# Changing a minibinder against mycothiol acetyltransferase

The target is mycothiol acetyltransferase from Methanobrevibacter.

Target sequence: MKVRKFVLEDLKRVYEIENMSFNQSYEINIFKQLYEMGVGFLVAEKDNYVIGYIIFWIKNDREGHIISIAVDKNYRRLGVGSKLLSRAINVLSLLEIDKVMLEVNENNNSAVEFYKSFKFRIDRIVPNYYENQDGAIVMYLPTDW

Starting binder: DIFERLLRLLRNFDDAENVKKEFEELAEAFKYFLKNGSDRPGASRLYQEVFILLLAAQRRFGFPFSFFQ

Backbone model:
């Protein structure tokens, strides 16, 4: 398994993973637009088969954000998410980013524990963030070097 | 001035009483911005910030939208 840059040939697989992962899936052209914008866009592949992706960008001079991360449900618990996130953090660190930020639903305990295992810290809780009135946890990882 | 309106909407987004309505206003302003463009410095960056914020709106509120209807 390796992590590499997204290419347009990956579009169909990324869209399939998106549709399996989220209730309100992004349209396929959204991923093409993200690629054309030049955001950070990496895929994980195994045997020439894309099994996960991560999208991130630099919001300001020294702050990176994880926009989206998803792993094919049939390839979970193989460390795919960890390799994707590690690679994105490494890329951002090389660009002199001070911290990496993200938001996660406060009730998504597995995602919160995943990010804590990467030493993300809680920055704040934003109450009533989602339409169902769930709050979001804003988390960050300092990229000291 | 659509550039200035997008900037104002972006700055005030998180403080809005009706965040869903603010996303709708941002989406409409963004569609106009896409069609009419801007040559101003920072237009490309403004495009990126608004686009990513509208993607967050889809995850946050579950409402679909298309930039290319």
């Amino acid at each position: 398994m390796k992590v590499r840059k997204f290419v347009l040939e990956d579009l169909k697989r990324v869209y399939e993973i998106e549709n399996m992962s989220f209730n309100q899936s992004y349209e396929i052209n959204i991923f093409k637009q993200l690629y054309e914008m030049g955001v950070g866009f990496l895929v994980a592949e195994k045997d020439n088969y894309v099994i996960g992706y991560i999208i991130f960008w630099i919001k300001n001079d020294r702050e990176g954000h994880i926009i989206s991360i998803a792993v094919d449900k049939n390839y979970r618990r193989l460390g795919v998410g960890s390799k994707l996130l590690s690679r994105a953090i490494n890329v951002l660190s090389l660009l002199e980013i001070d911290k990496v930020m993200l938001e996660v639903n406060e009730n998504n305990n597995s995602a919160v524990e995943f990010y804590k295992s990467f030493k993300f810290r809680i920055d704040r809780i934003v109450p009533n963030y989602y339409e169902n009135q769930d709050g979001a946890i804003v988390m960050y990882l300092p990229t000291d070097w | 001035d659509i550039f200035e309106r997008l900037l104002r909407l972006l700055r005030n987004f998180d403080d809005a009483e009706n965040v869903k309505k603010e996303f709708e206003e941002l989406a409409e302003a963004f569609k106009y911005f896409l069609k009419n463009g801007s040559d101003r410095p920072g237009a490309s960056r403004l495009y990126q910030e608004v686009f990513i914020l509208l993607l967050a709106a889809q995850r946050r509120f579950g409402f679909p939208f298309s930039f290319f209807q």

Every structure and binding outcome here is a prediction from a modeled interface, not a measurement.

## Round 1: I52->V/Q58->L

Both changes lie in the binder's third helix. I52 rests against target M37, W57 and I67, while Q58 meets target Y26 and hydrogen-bonds to the backbone of S25.

Predicted binding is essentially unchanged, so the starting design remains the incumbent. V52 keeps target W57 and I67 but loses M37, and L58 trades the hydrogen bond for contact with target Q24. Neither lost contact seems essential.

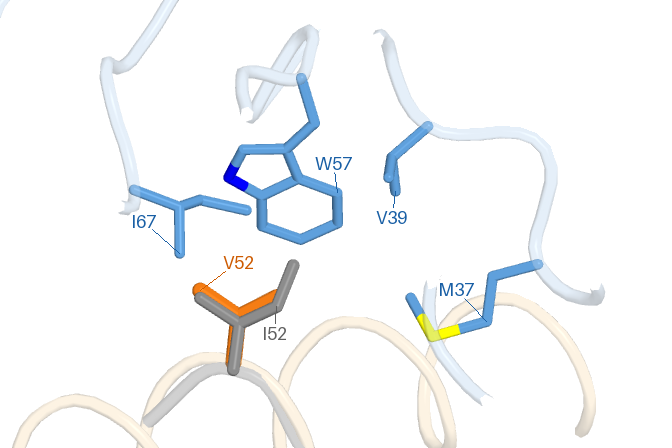
Binder I52->V near target M37, W57 and I67, with the old side chain gray, the new one orange and target residues blue. Only one of the repeated predictions is pictured each time, with dashes for its possible hydrogen bonds; the description keeps to bonds found in a majority of the models.

## Round 2: E49->M/S66->H

Binder E49, in the third helix, lies against target W57. S66, in the tail loop, only grazes target E27.

The pair is predicted to impair binding severely and is dropped. No reliable bound structure emerges, so we cannot tell whether the lost charge or the bulkier loop residue is responsible.

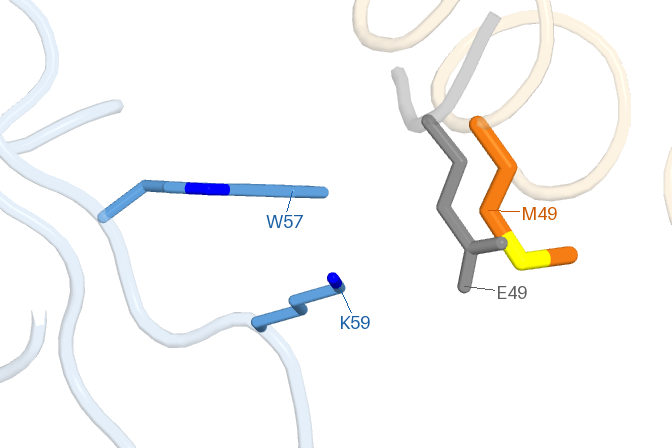
E49->M overlaid on the incumbent's pose, near target W57 and K59.

## Round 3: Y47->A/Q48->K/F68->T

In the third helix, Y47 contacts target Q33 and M37, hydrogen-bonding to Q33. Q48 touches target M37 and bonds to its backbone. F68, in the tail, leans on target Q33.

Together these changes are predicted to improve binding greatly, and the variant becomes the incumbent. A47 and T68 make little contact, while K48 keeps the backbone bond and also reaches target W57. Binder F30 and L34, in the second helix, now meet target M37 and Q33 respectively, although binder K20 loses its salt bridge to target E131. Removing two large rings may let the second helix settle closer, but no single change can take the credit.

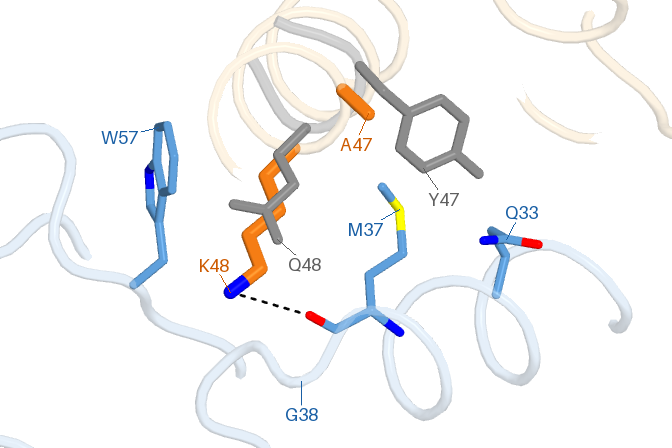
Q48->K and Y47->A beside target Q33, M37 and W57.

## Round 4: A56->Q/F61->L

These third-helix residues are at the margins: A56 brushes target Y26, and F61 now only skims target Y129 and E131.

The changes leave predicted binding about the same and are not kept. Both replacements remain peripheral, with Q56 just reaching target E103, which probably explains the tolerance. Binder R59 loses its hydrogen bond to target Y26 at no evident net cost.

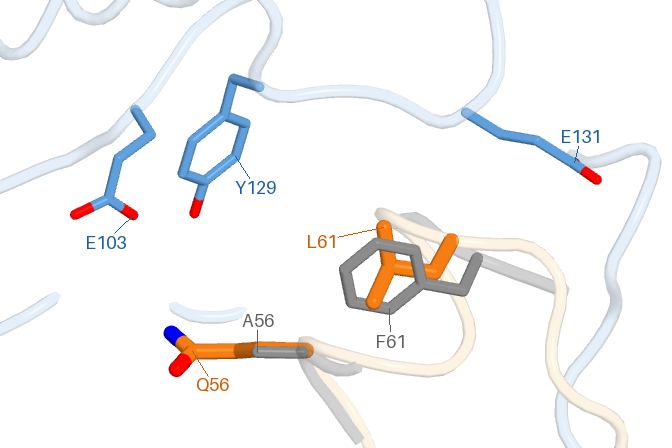
F61->L and A56->Q with target E103, Y129 and E131.

## Round 5: K48->Y/F67->M

Binder K48 spans target M37 and W57. In the tail, F67 covers target N29, I30 and Q33.

This variant is predicted to impair binding, so the incumbent stays. Both new residues retain those partners. Binder M67 and S66 even gain hydrogen bonds to target E27, while binder R45 loses one to the backbone of target K59. The contacts do not clearly explain the decline.

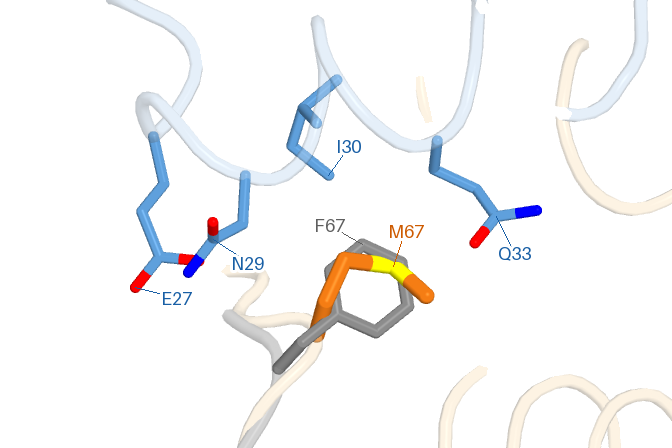
F67->M among target E27, N29, I30 and Q33.

## Round 6: F65->R/F67->L

Both tail phenylalanines touch target I30, and F67 also reaches N29 and Q33.

The prediction is for sharply impaired binding, and neither change is kept. The model cannot place this binder with confidence. Putting charged arginine beside the nonpolar target I30 is a plausible cause, though this round alone cannot separate the changes.

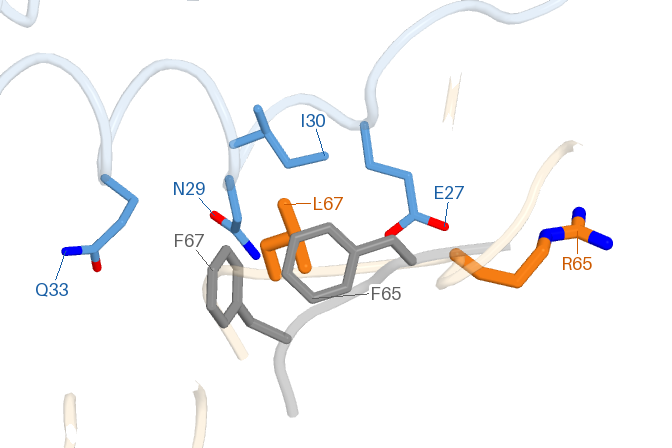
F67->L and F65->R superimposed on the incumbent's pose, near target N29, I30 and Q33.

## Round 7: E49->N/F51->L/R59->N

Along the third helix, E49 touches target W57, and F51 nestles among target I30, Q33, L34 and M37. R59 forms a salt bridge with target E18, lies against F22 and Y26, and hydrogen-bonds to Y26, S68 and the Q24 backbone.

The trio is predicted to impair binding heavily and is set aside. Its docking is uncertain. Short, neutral asparagine is unlikely to reproduce arginine's network, and leucine may underfill the F51 site.

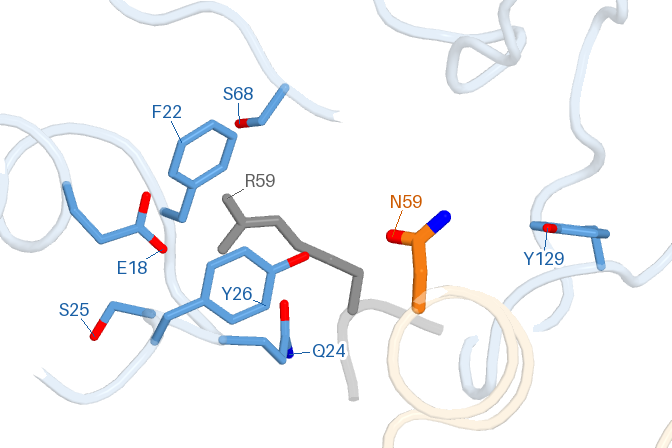
R59->N laid onto the incumbent's pose, with target E18, F22, Y26 and S68.

## Round 8: F30->W/F67->Y

F30, in the binder's second helix, contacts target M37. Binder F67 lies over target N29, I30 and Q33.

Predicted binding is much impaired, and the incumbent holds. W30 meets target Q33 instead of M37, and binder L34 loses Q33. Y67 adds hydrogen bonds to target Q33 and the N29 backbone. The larger rings may disturb the fit more than those bonds can repay.

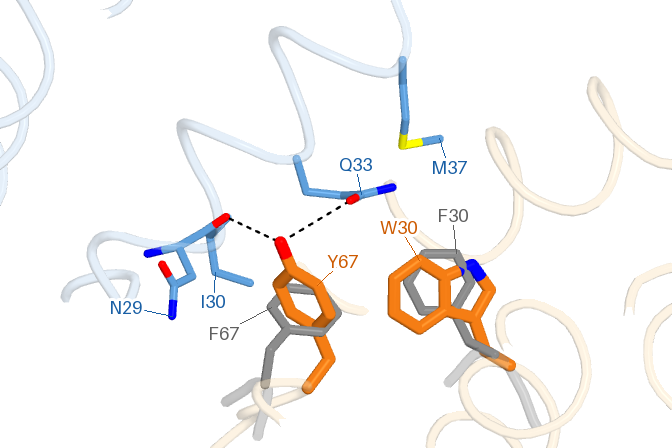
F67->Y and F30->W around target N29, I30, Q33 and M37.

## Round 9: I52->F/S66->V/F67->W

Binder I52 sits against target W57 and I67. In the tail, S66 is just within reach of target E27, and F67 covers target N29, I30 and Q33.

These changes are predicted to impair binding greatly and are discarded. F52 adds contacts with target L34 and V39, V66 stays marginal, and W67 loses target I30 while its backbone bonds to E27. As in rounds 5 and 8, binder R45 loses its bond to target K59. Extra bulk may be shifting the binder, so touching more residues need not mean a better fit.

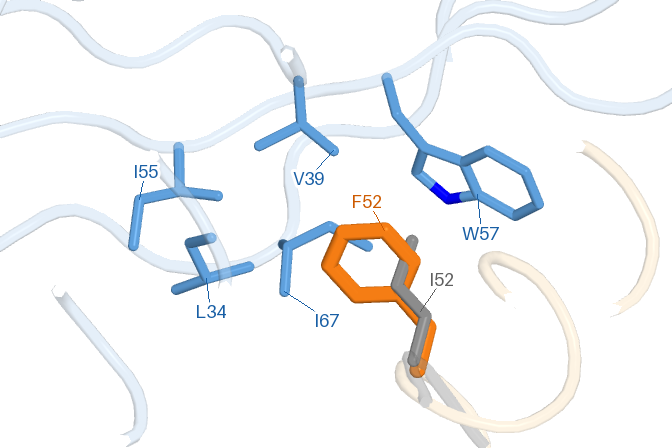
I52->F among target L34, V39, W57 and I67.

## Round 10: R45->D/Q58->H/R60->E

In the third helix, R45 hydrogen-bonds to the backbone of target I58 and K59, and Q58 touches target Y26. R60 rests against target Y129 and Y130, bonding to the backbones of Y129 and E131.

A large impairment of binding is predicted, and the variant is rejected. No trustworthy complex is found. Arginine can donate hydrogen bonds to backbone carbonyls and acidic side chains cannot, so the charge reversals are likely suspects.

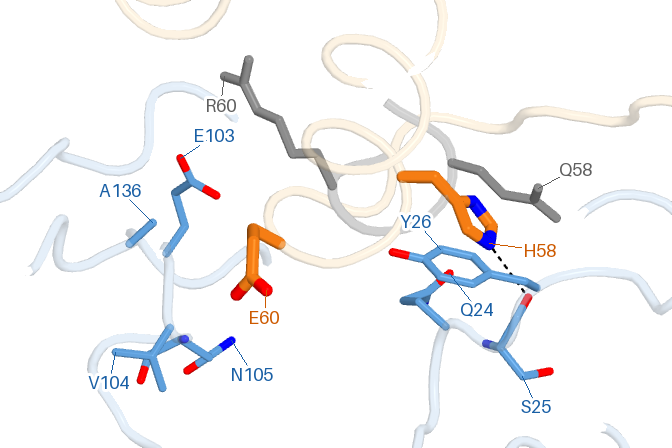
Q58->H and R60->E with target Q24, Y26, E103 and N105.

## Round 11: A47->L/F51->Y/R60->M

Binder A47 scarcely reaches target M37. F51 fills the patch around target I30, L34 and M37, and R60 engages target Y129 through E131.

The combination is predicted to impair binding severely, leaving the incumbent in place. The bound arrangement is unresolved. Tyrosine may bury a hydroxyl, methionine lacks arginine's hydrogen-bond donors, and leucine restores bulk at position 47; any could contribute.

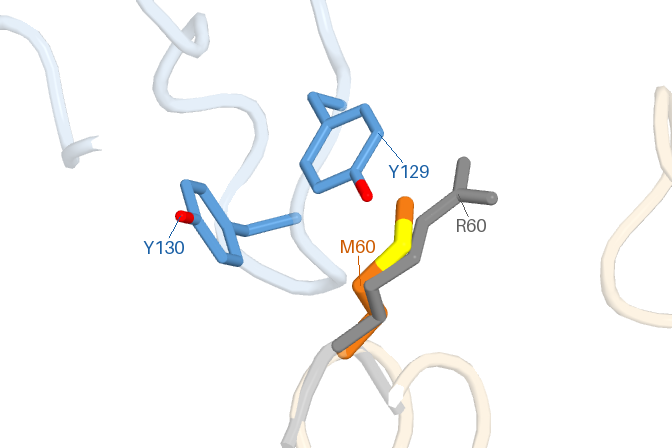
R60->M overlaid on the incumbent's pose, beside target Y129 and Y130.

## Round 12: E49->L/F65->Y/F67->Y

Binder E49 lies along target W57, while F65 and F67 share target I30.

Binding is predicted to be strongly impaired, so none of these changes carries forward. The model settles on no dependable placement. The added hydroxyls may suit target I30 poorly, but losing the glutamate could matter as well.

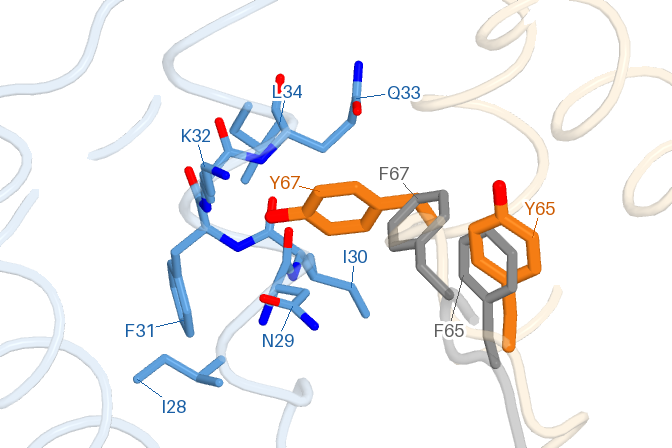
F67->Y and F65->Y laid onto the incumbent's pose, near target N29, I30, Q33 and L34.

## Round 13: R59->T/R60->Y/F65->Y

Binder R59 ties together target E18, Y26 and S68. Its neighbor R60 holds the target's Y129 loop, and binder F65 touches target I30.

The model predicts greatly impaired binding, and the incumbent stands. No convincing docking results. Threonine is probably too short to reach target E18, and tyrosine is unlikely to bond as R60 does.

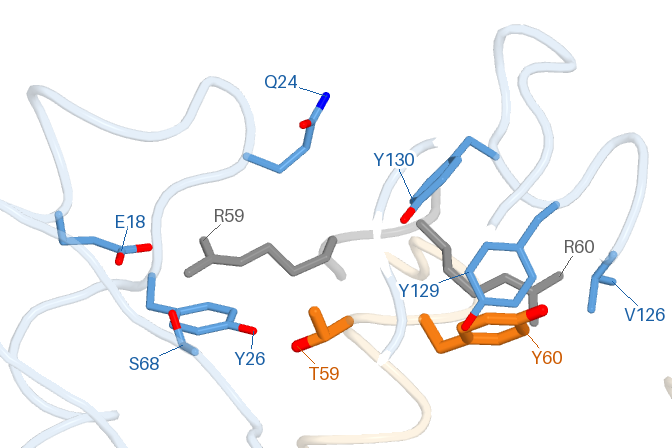
R59->T and R60->Y superimposed on the incumbent's pose, with target E18, Y26, Y129 and Y130.

## Round 14: A56->Q/F67->L

Binder A56 lightly touches target Y26, and F67 contacts target N29, I30 and Q33.

This pair is predicted to improve binding and becomes the incumbent. L67 keeps all of phenylalanine's partners, binder S66 gains a hydrogen bond to target E27, and Q56 only skirts target H65 and E103. Since Q56 was part of the neutral round 4, the smaller leucine is the likelier contributor, perhaps by letting the tail sit closer. It is never tested alone, but this result also points to R65 as the problem in round 6.

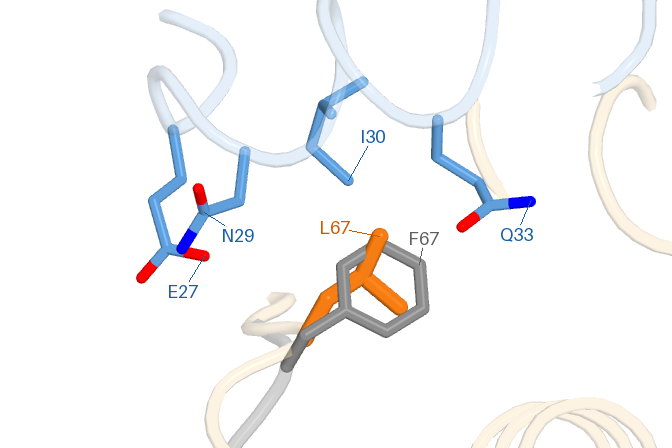
F67->L against target E27, N29, I30 and Q33.

## Round 15: R45->M/L55->W

Binder R45 bonds to the backbone of target K59. L55, also in the third helix, fits among target Y26, I30 and L34, and its backbone hydrogen-bonds to Y26.

The changes are predicted to impair binding substantially and are abandoned. M45 touches target W57 but loses the bond. W55 reaches target F31, I55, I67 and S68 while giving up Y26. Binder F30 and L34 also lose their contacts, suggesting that the large ring may push the binder out of position.

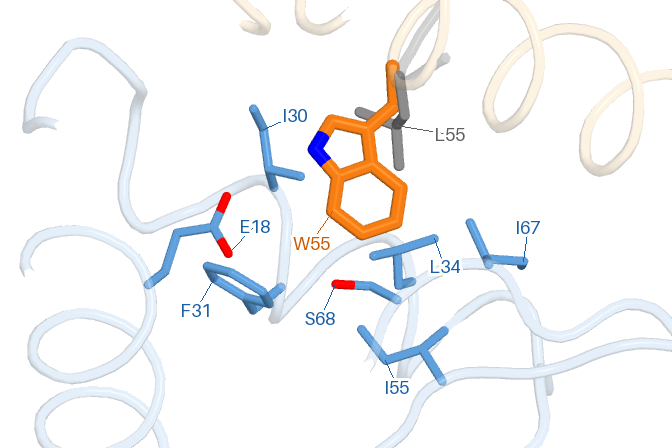
L55->W among target I30, F31, L34, I55 and I67.

## Round 16: E49->R/L55->R

Binder E49 touches target W57, and L55 occupies the largely nonpolar site at target Y26, I30 and L34.

Predicted binding is badly impaired, and the incumbent is retained. The complex cannot be modeled reliably. Burying a charge at position 55 is probably costly, though every variant replacing E49 has met the same fate.

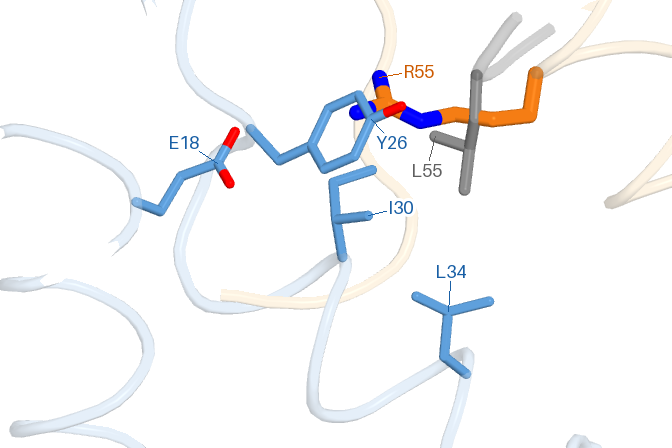
L55->R overlaid on the incumbent's pose, near target E18, Y26, I30 and L34.

## Round 17: F30->R/F51->I

Binder F30 and F51 both contact target M37, with F51 also covering target I30, Q33 and L34.

The variant is predicted to impair binding steeply and is not kept. Its position on the target is uncertain. Losing both rings probably strips this nonpolar patch of its cover, and arginine may also unsettle the packing between the binder's helices.

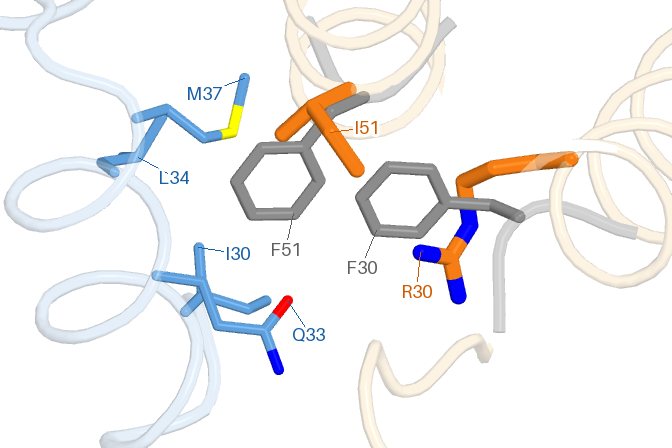
F51->I and F30->R with target I30, Q33, L34 and M37.

## Round 18: K48->A/F61->L/S66->D

Binder K48 lies across target M37, V39 and W57 and bonds to the M37 backbone. F61 hardly touches target Y129 and E131, and S66 hydrogen-bonds to target E27.

These changes are predicted to impair binding, so the incumbent remains. A48 loses the bond and most of its contact, and D66 puts a negative charge against target E27 without a hydrogen bond. L61 stays peripheral, as in the neutral round 4, making the other two changes likelier causes.

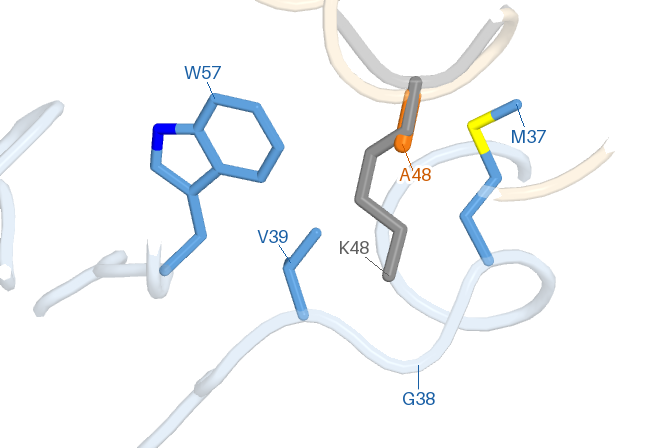
K48->A beside target M37, G38, V39 and W57.

## The final design

The best design comes from round 14. It carries Y47->A/Q48->K/A56->Q/F67->L/F68->T and is predicted to improve binding greatly over the start, with a confidently modeled interface.

Final binder: DIFERLLRLLRNFDDAENVKKEFEELAEAFKYFLKNGSDRPGASRLAKEVFILLLQAQRRFGFPFSLTQ

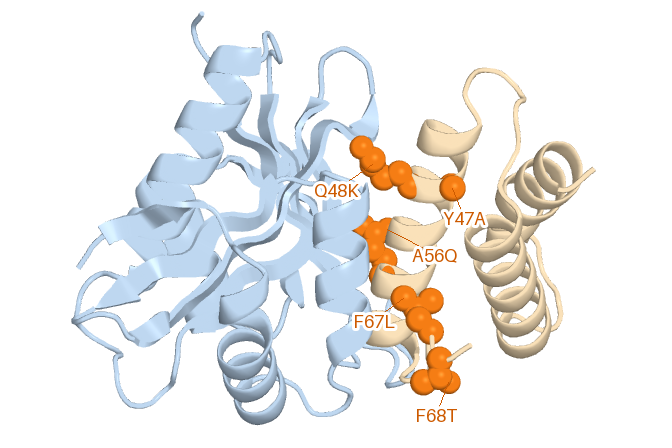
The final complex, with the target pale blue, the binder pale orange and side chains that differ from the start as orange spheres.

## What this target wants

Because changes always came in groups, these preferences are inferences. The predictions favor a helix with a well-fitted nonpolar center: binder F51 against target I30, L34 and M37, L55 beside target Y26, and isoleucine or valine at 52 against target W57 and I67. Binder F30 and L34 support it from the second helix.

Around that center, they favor long, charged side chains: R59 for the target's E18 and Y26 site, R60 for its Y129 loop, R45 and K48 for its backbone, and E49 beside its W57. In the tail, they favor F65 and L67 at target I30 and serine at 66 beside target E27. The best design has small residues at 47 and 68, while 56, 58 and 61 appear more forgiving.

The predictions disfavor larger rings at 30, 52, 55 and 67, replacing F51, adding charge to the nonpolar patch, and giving up the interface arginines, even when a variant gains new contacts.